# A minibinder against a Thermofilum THUMP domain-containing protein

A phenylalanine on one of the target's helices marks this site, with a proline beside it and charged side chains on the preceding turns. The target is a THUMP domain-containing protein from Thermofilum, possibly just one domain of it, and the binder has 79 residues. Every structure and change in binding described here comes from computer prediction, with nothing measured at the bench.

Target sequence: MVCHEVIVSVESGHENRVARDLLDLLFPYDTSVNLKEKKAGKIILNTCINAEALASVLKKYPVRHLLKVKFVVRRIAGSDINKVVEEVVSFFTQNRVPVGKISVRLGKLEGWKQEFYTQIMERLRKAGLLNTNKGTYTIEVDEHGDVLLTEVVYTRESPKT

Starting binder: NFPFFGDPDKALKISLKARKKFDKQIEKIGIEKLATPEGRQEFIEALKDEFAKDGVTDEELTELLNPRIDFWLNYYKSQ

Predicted complex (target, then binder):
């Protein structure tokens, strides 16, 4: 049984209610579900159900104030850039799964983030795995410098126009 | 394989009914009294007869509700 982090974006001020509602919703499917972190606009859970099951439950039972849910398929500790790049590329090449989005905060340049982005883009392009139309995975660098491979399993529907 | 009744929808419905009653019990006796082992036991005991009508054994109800009550208490303490 493999368990994963789930990163949840919530309307600010509703974190406690959303955490309660998500834990109540998921507990019948996974008795080990637990709250890992809660902060302004963000909740992190651990769950042992897979991404497909999580997406299905969230679609069937809408949760108020829920903005987005990302399923973390892999967390790679920030370390030597070459090791991190190889681990990311290996994941996608071994699974033959295209990448739809790379989300790296490149604001004031931290040199390793720009080099990471460049290497990943080149390696995935050469492998034919960079496909914004078909990709379901996102590569993110978090606030601690860890690289997350995530899948969006829920996004709140936009108001109709 | 689902942990309760083989039917997570049934377990969810029972949990949500119990949560509504838990919220009312908080209003009645307060979080401090309900958070005690005695308050928790009194709450679960009060629900056993109601959920027996739905085919839920005392053991099943206790297994479902104990971890949920821990989460609900944490919610109220963090308010």
């Amino acid at each position: 049984m493999v368990c994963h982090e789930v990163i949840v974006s919530v309307e600010s001020g509703h974190e406690n209610r959303v955490a309660r509602d998500l834990l109540d919703l998921l507990f019948p499917y996974d008795t080990s579900v637990n709250l890992k972190e809660k902060k302004a606009g963000k909740i992190i859970l651990n769950t042992c159900i897979n991404a497909e099951a999580l997406a299905s439950v969230l679609k069937k039972y809408p949760v108020r104030h829920l903005l987005k849910v990302k399923f973390v398929v892999r967390r790679i500790a920030g370390s030597d850039i070459n090791k991190v790049v190889e681990e990311v590329v290996s994941f996608f090449t071994q699974n033959r799964v295209p990448v739809g989005k790379i989300s790296v905060r490149l604001g004031k340049l931290e040199g390793w983030k720009q080099e990471f982005y460049t290497q990943i883009m080149e390696r995935l392009r050469k492998a034919g795995l960079l496909n914004t139309n078909k990709g379901t995975y996102t590569i993110e660098v978090d606030e601690h410098g860890d690289v997350l491979l995530t899948e969006v399993v829920y996004t709140r529907e936009s108001p109709k126009t | 394989n689902f942990p309760f009744f083989g039917d997570p929808d049934k377990a969810l419905k029972i949990s949500l009914k119990a949560r509504k009653k838990f919220d009312k019990q908080i209003e009645k006796i307060g979080i401090e009294k309900l958070a005690t082992p005695e308050g928790r036991q009194e709450f679960i005991e009060a629900l056993k007869d109601e959920f027996a009508k739905d085919g839920v054994t005392d053991e099943e109800l206790t297994e479902l509700l104990n971890p949920r009550i821990d989460f609900w208490l944490n919610y109220y303490k963090s308010q």

The binder faces the target with its opening loop, helix 1 and helix 4. Each trial makes one swap in the template, meaning the best design so far, and is judged against it.

## Helix 4 and the opening loop

Trial 1 is Y75L. The binder's Y75, on helix 4, lies against target N16, R17 and R20. Relative to the template, the swap makes the predicted interaction much weaker. The variant cannot be placed reliably on the target, so its contacts are unknown. A broad ring with a hydroxyl probably suits this polar patch better than leucine does.

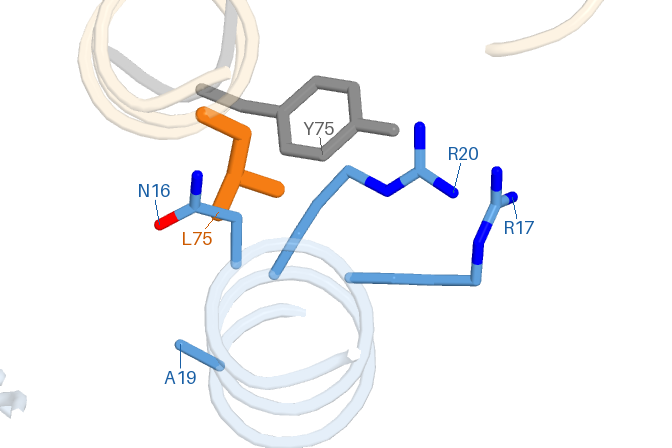
Y75L laid onto the earlier design's pose near target N16, R17, A19 and R20, with the old side chain gray, the new one orange and target residues blue. Here and below, any dashes link polar atoms that lie close in one sampled model; the text follows the consensus of the predictions, so the two can differ.

Trial 2, F4Q, changes a binder loop residue that rests on target F27 and T31. The prediction is strongly unfavorable. No dependable binding geometry emerges, perhaps because polar glutamine cannot replace the contact between aromatic rings.

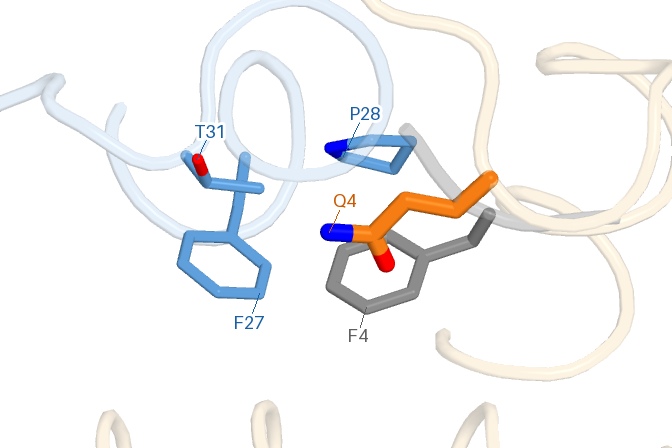
F4Q with target F27, P28 and T31.

Trial 3 is R68E, on helix 4. The binder's R68 touches target F27 and forms a salt bridge with D24. Versus the template, the variant is predicted to bind better, and it becomes the new template. E68 keeps the F27 contact and gives up the bridge. Elsewhere, binder D23 pairs with target R20, Y75 reaches L23 and F4 reaches P28, while binder P8 and A11 leave P28 and R19 loses its bridge to D21. The lost bridge to D24 seems dispensable, and a shorter side chain may let the helices settle differently.

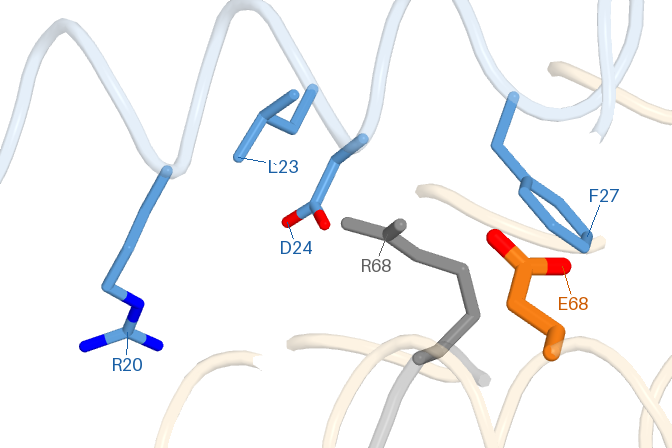
R68E with target R20, L23, D24 and F27.

## Charged and aromatic contacts across both helices

Trial 4 is R19L, on helix 1. The binder's R19 bridges to target D24 while lying against the like-charged R20. In the model, the swap appears to impair binding severely. The variant has no trustworthy placement. Relief from repulsion by R20 probably does not make up for losing the bridge.

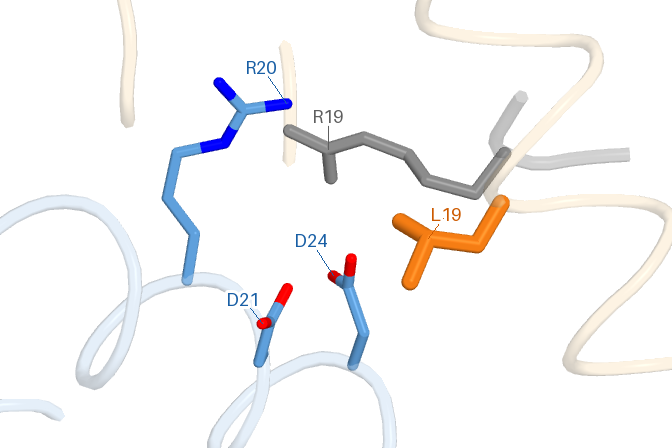
R19L laid onto the earlier design's pose, with target R20, D21 and D24.

Trial 5, F71V, shrinks a helix 4 residue that covers target L23, F27 and V33. It makes the computed interaction far weaker than the template's. The binder's position becomes uncertain, and valine is likely too short to span this hydrophobic patch.

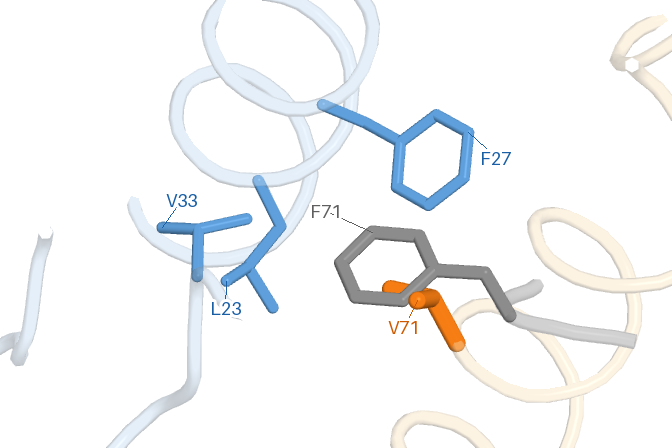
F71V with target L23, F27 and V33.

Trial 6 is D9L. On helix 1, the binder's D9 forms a salt bridge with target K60 and a hydrogen bond with Y61. The swap is predicted to be highly unfavorable. No reliable complex results, plausibly because leucine can make neither polar interaction.

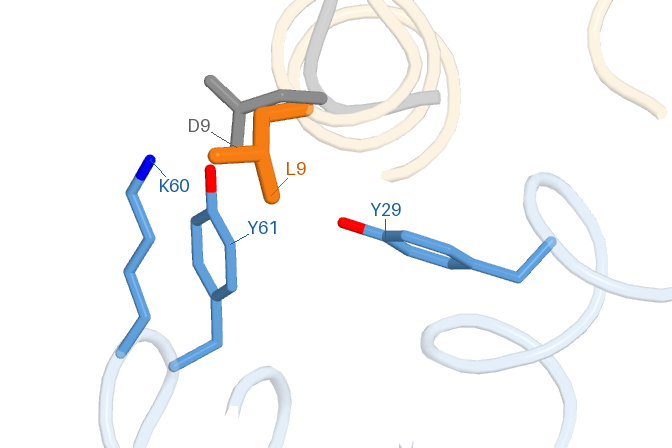
D9L laid onto the earlier design's pose, with target Y29, K60 and Y61.

Trial 7, R19H, again replaces the binder arginine that pairs with target D24 beside R20. The variant is expected to bind far worse than the template. H19 touches and hydrogen-bonds to both residues, and binder D9 gains a hydrogen bond to target Y29, but the salt bridge is gone. Hydrogen bonds from a mostly neutral ring seem a poor substitute.

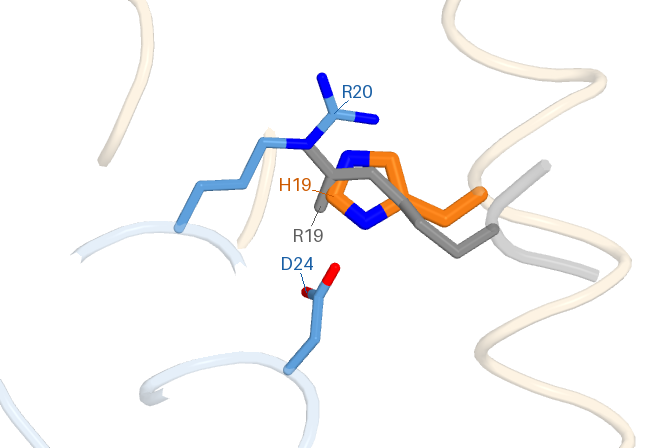
R19H with target R20 and D24.

Trial 8, R19N, puts a small amide at the same spot, where arginine meets target R20 and D24. This appears to damage modelled binding badly. The prediction settles on no clear arrangement. Asparagine lacks both reach and charge, and either could matter.

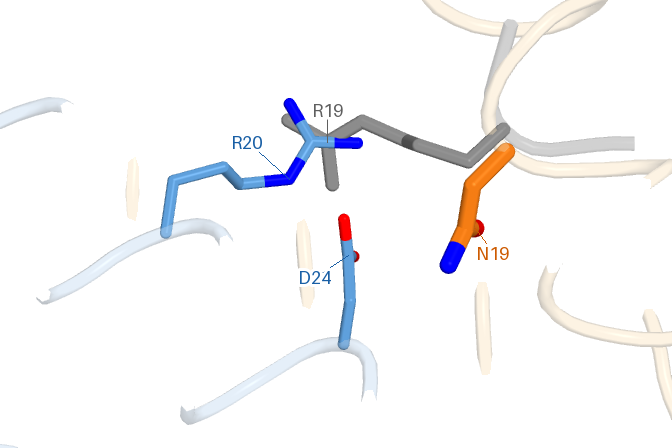
R19N with target R20 and D24.

Trial 9 is A11L, on helix 1, where the binder's alanine only grazes target P28. Relative to the template, the predicted interaction is much weaker. The variant cannot be docked with confidence. There may be too little room for leucine, although the contacts do not establish a clash.

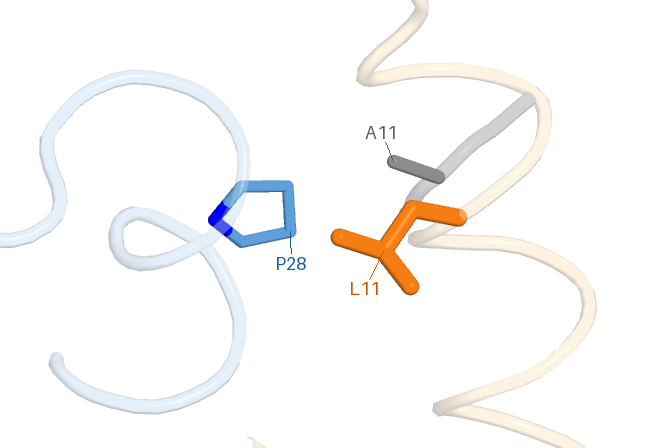
A11L with target P28.

Trial 10, W72N, replaces a helix 4 tryptophan that hydrogen-bonds to target D24. The computed effect is very unfavorable, and the placement is unreliable. Asparagine can also donate a hydrogen bond, so the ring's reach or bulk is probably what is missed.

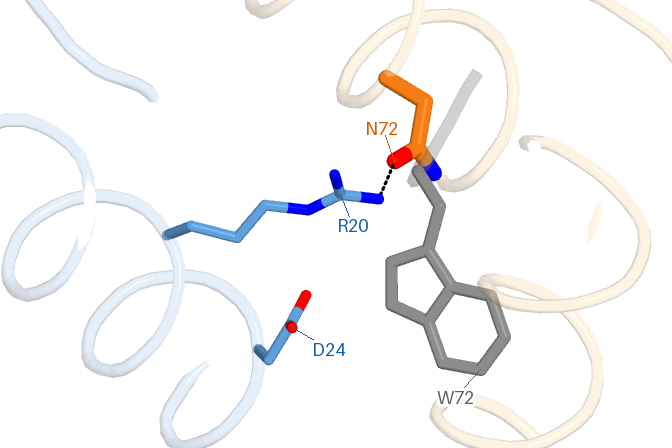
W72N with target R20 and D24.

## The middle of helix 1

Trial 11 is L16F. The binder's L16 makes no consistent contact with the target. Versus the template, the variant is predicted to bind far worse. F16 just brushes target L25 and Y61, and binder D9 gains a hydrogen bond to Y29. These contacts do not explain the drop, though the ring might disturb the binder's own packing.

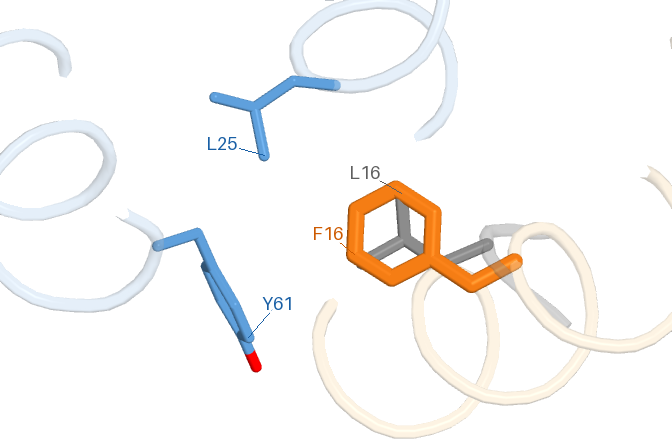
L16F with target L25 and Y61.

Trial 12, S15L, enlarges a binder residue that only skims target P28. It appears to improve predicted binding and joins R68E in the template. L15 sits against P28, binder P8 and A11 return to that proline, and R19 regains its bridge to target D21. Binder F4 and L12 lose P28, and Y75 loses L23. Leucine likely fills nonpolar space that serine leaves open.

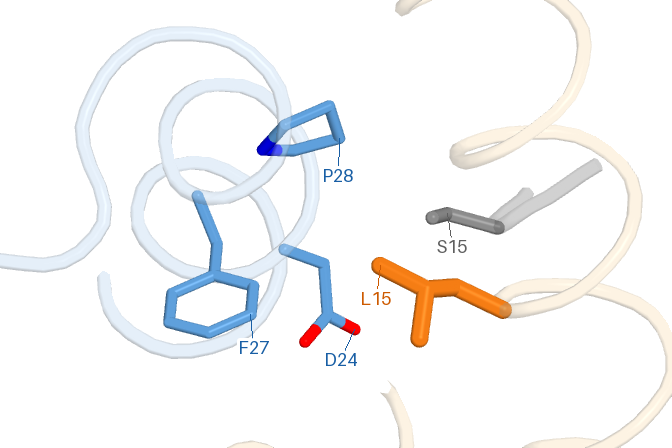
S15L with target D24, F27 and P28.

## Around the target's D24 and along helix 4

Trial 13 is E68L. In the current template, binder E68 touches target F27 and D24, bringing like charges close together. The swap makes the predicted interaction stronger and is carried forward. L68 keeps the F27 contact. Binder L15 now reaches target D24, L12 regains P28 and D9 bonds to Y29, while P3 loses P28, L64 loses F27 and R19 loses D21. Leucine probably removes the repulsion and suits the neighboring ring better than either charged residue.

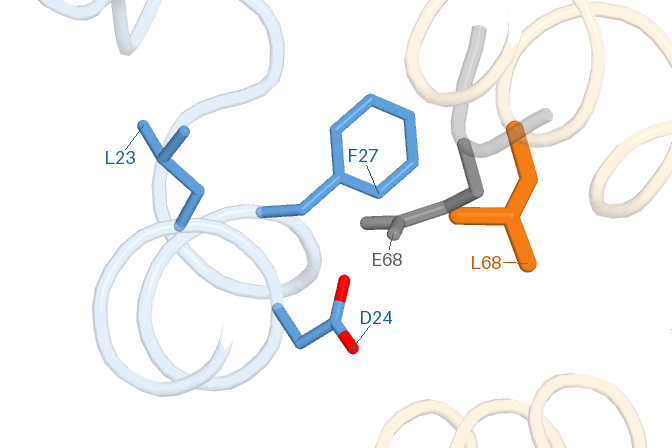
E68L with target L23, D24 and F27.

Trial 14, R19G, removes the binder side chain that bridges to target D24 and leans on R20. The prediction is unfavorable. G19 retains only a faint contact with R20, and binder P3 and P8 lose target T31 and P28, respectively. The missing bridge is again a likely cause. The drop is smaller than for earlier swaps here, but the template has also changed.

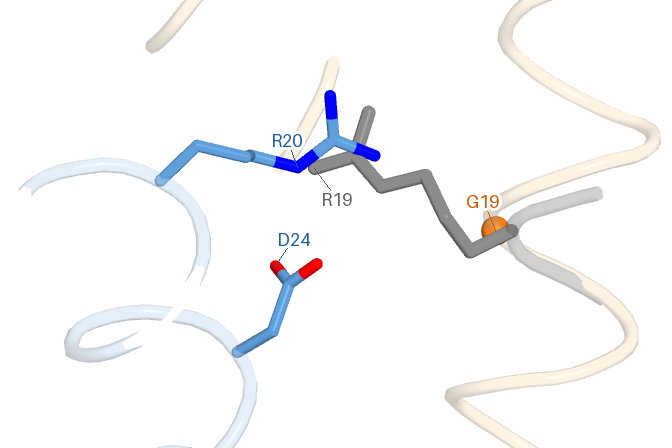
R19G with target R20 and D24.

Trial 15, E63K, reverses the charge of a helix 4 residue with no lasting target contact. The variant is expected to bind about as well as the template, which stays unchanged. K63 also stays clear of the target, which probably explains the indifference, although binder P3 loses its contact with target T31.

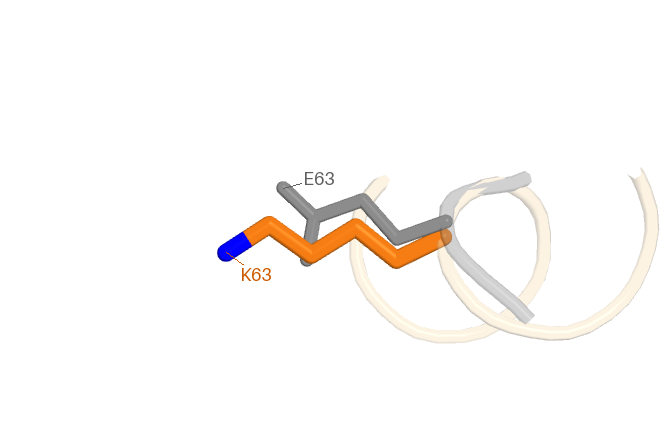
E63K, with no target residue close enough to be drawn.

Trial 16 is R19K, exchanging the binder arginine that contacts target R20 and D24 for another positive residue. It appears to leave predicted binding essentially unchanged and is not kept. K19 still lies against R20 but bridges to both D21 and D24, and binder P3 regains target P28. Together, the swaps at this position suggest that a long, positive side chain is what counts.

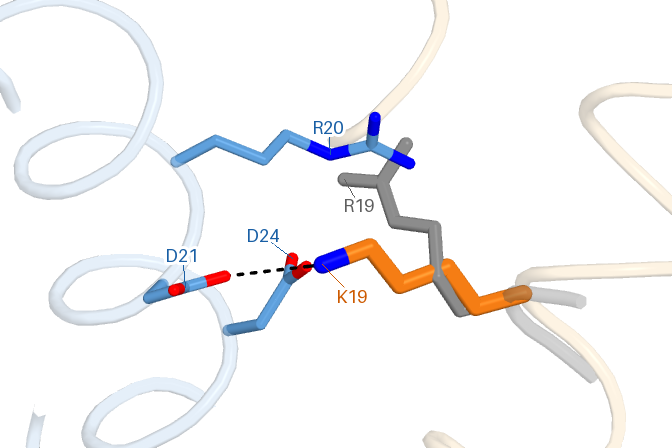
R19K with target R20, D21 and D24.

## The whole interface

The best design, from trial 13, differs from the start by S15L and R68L, the latter reached through glutamate. It is predicted to bind far better than the starting binder, with a confidently modelled interface.

Final binder: NFPFFGDPDKALKILLKARKKFDKQIEKIGIEKLATPEGRQEFIEALKDEFAKDGVTDEELTELLNPLIDFWLNYYKSQ

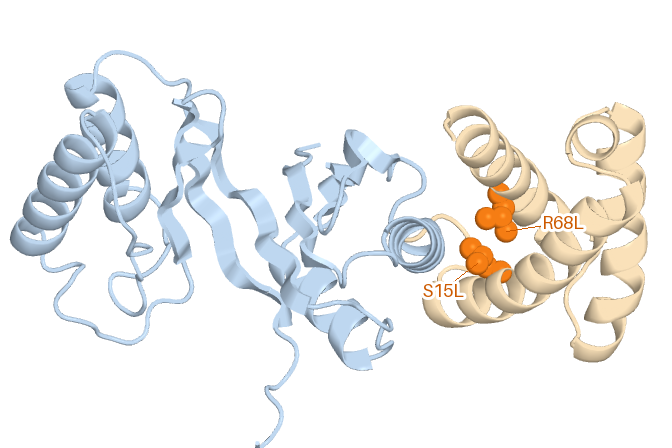
The whole final complex, with the target pale blue, the binder pale orange and the side chains that differ from the start as orange spheres.

The predictions favor a hydrophobic cover over target L23, F27, P28 and V33. On the binder, that means aromatic rings at F4, F71 and Y75, leucine at 15 and 68, and a small residue at 11. Around this cover, they favor binder D9 facing target K60 and Y61, W72 bonding to D24, and arginine or lysine at 19 to pair with D24. Binder D23 also pairs with target R20, though it is never varied.

The predictions argue against shrinking those aromatic residues, neutralizing binder position 9 or 19, adding bulk at 11 or 16, or putting a charge at 68. Reversing the charge at 63, away from the target, makes little computed difference.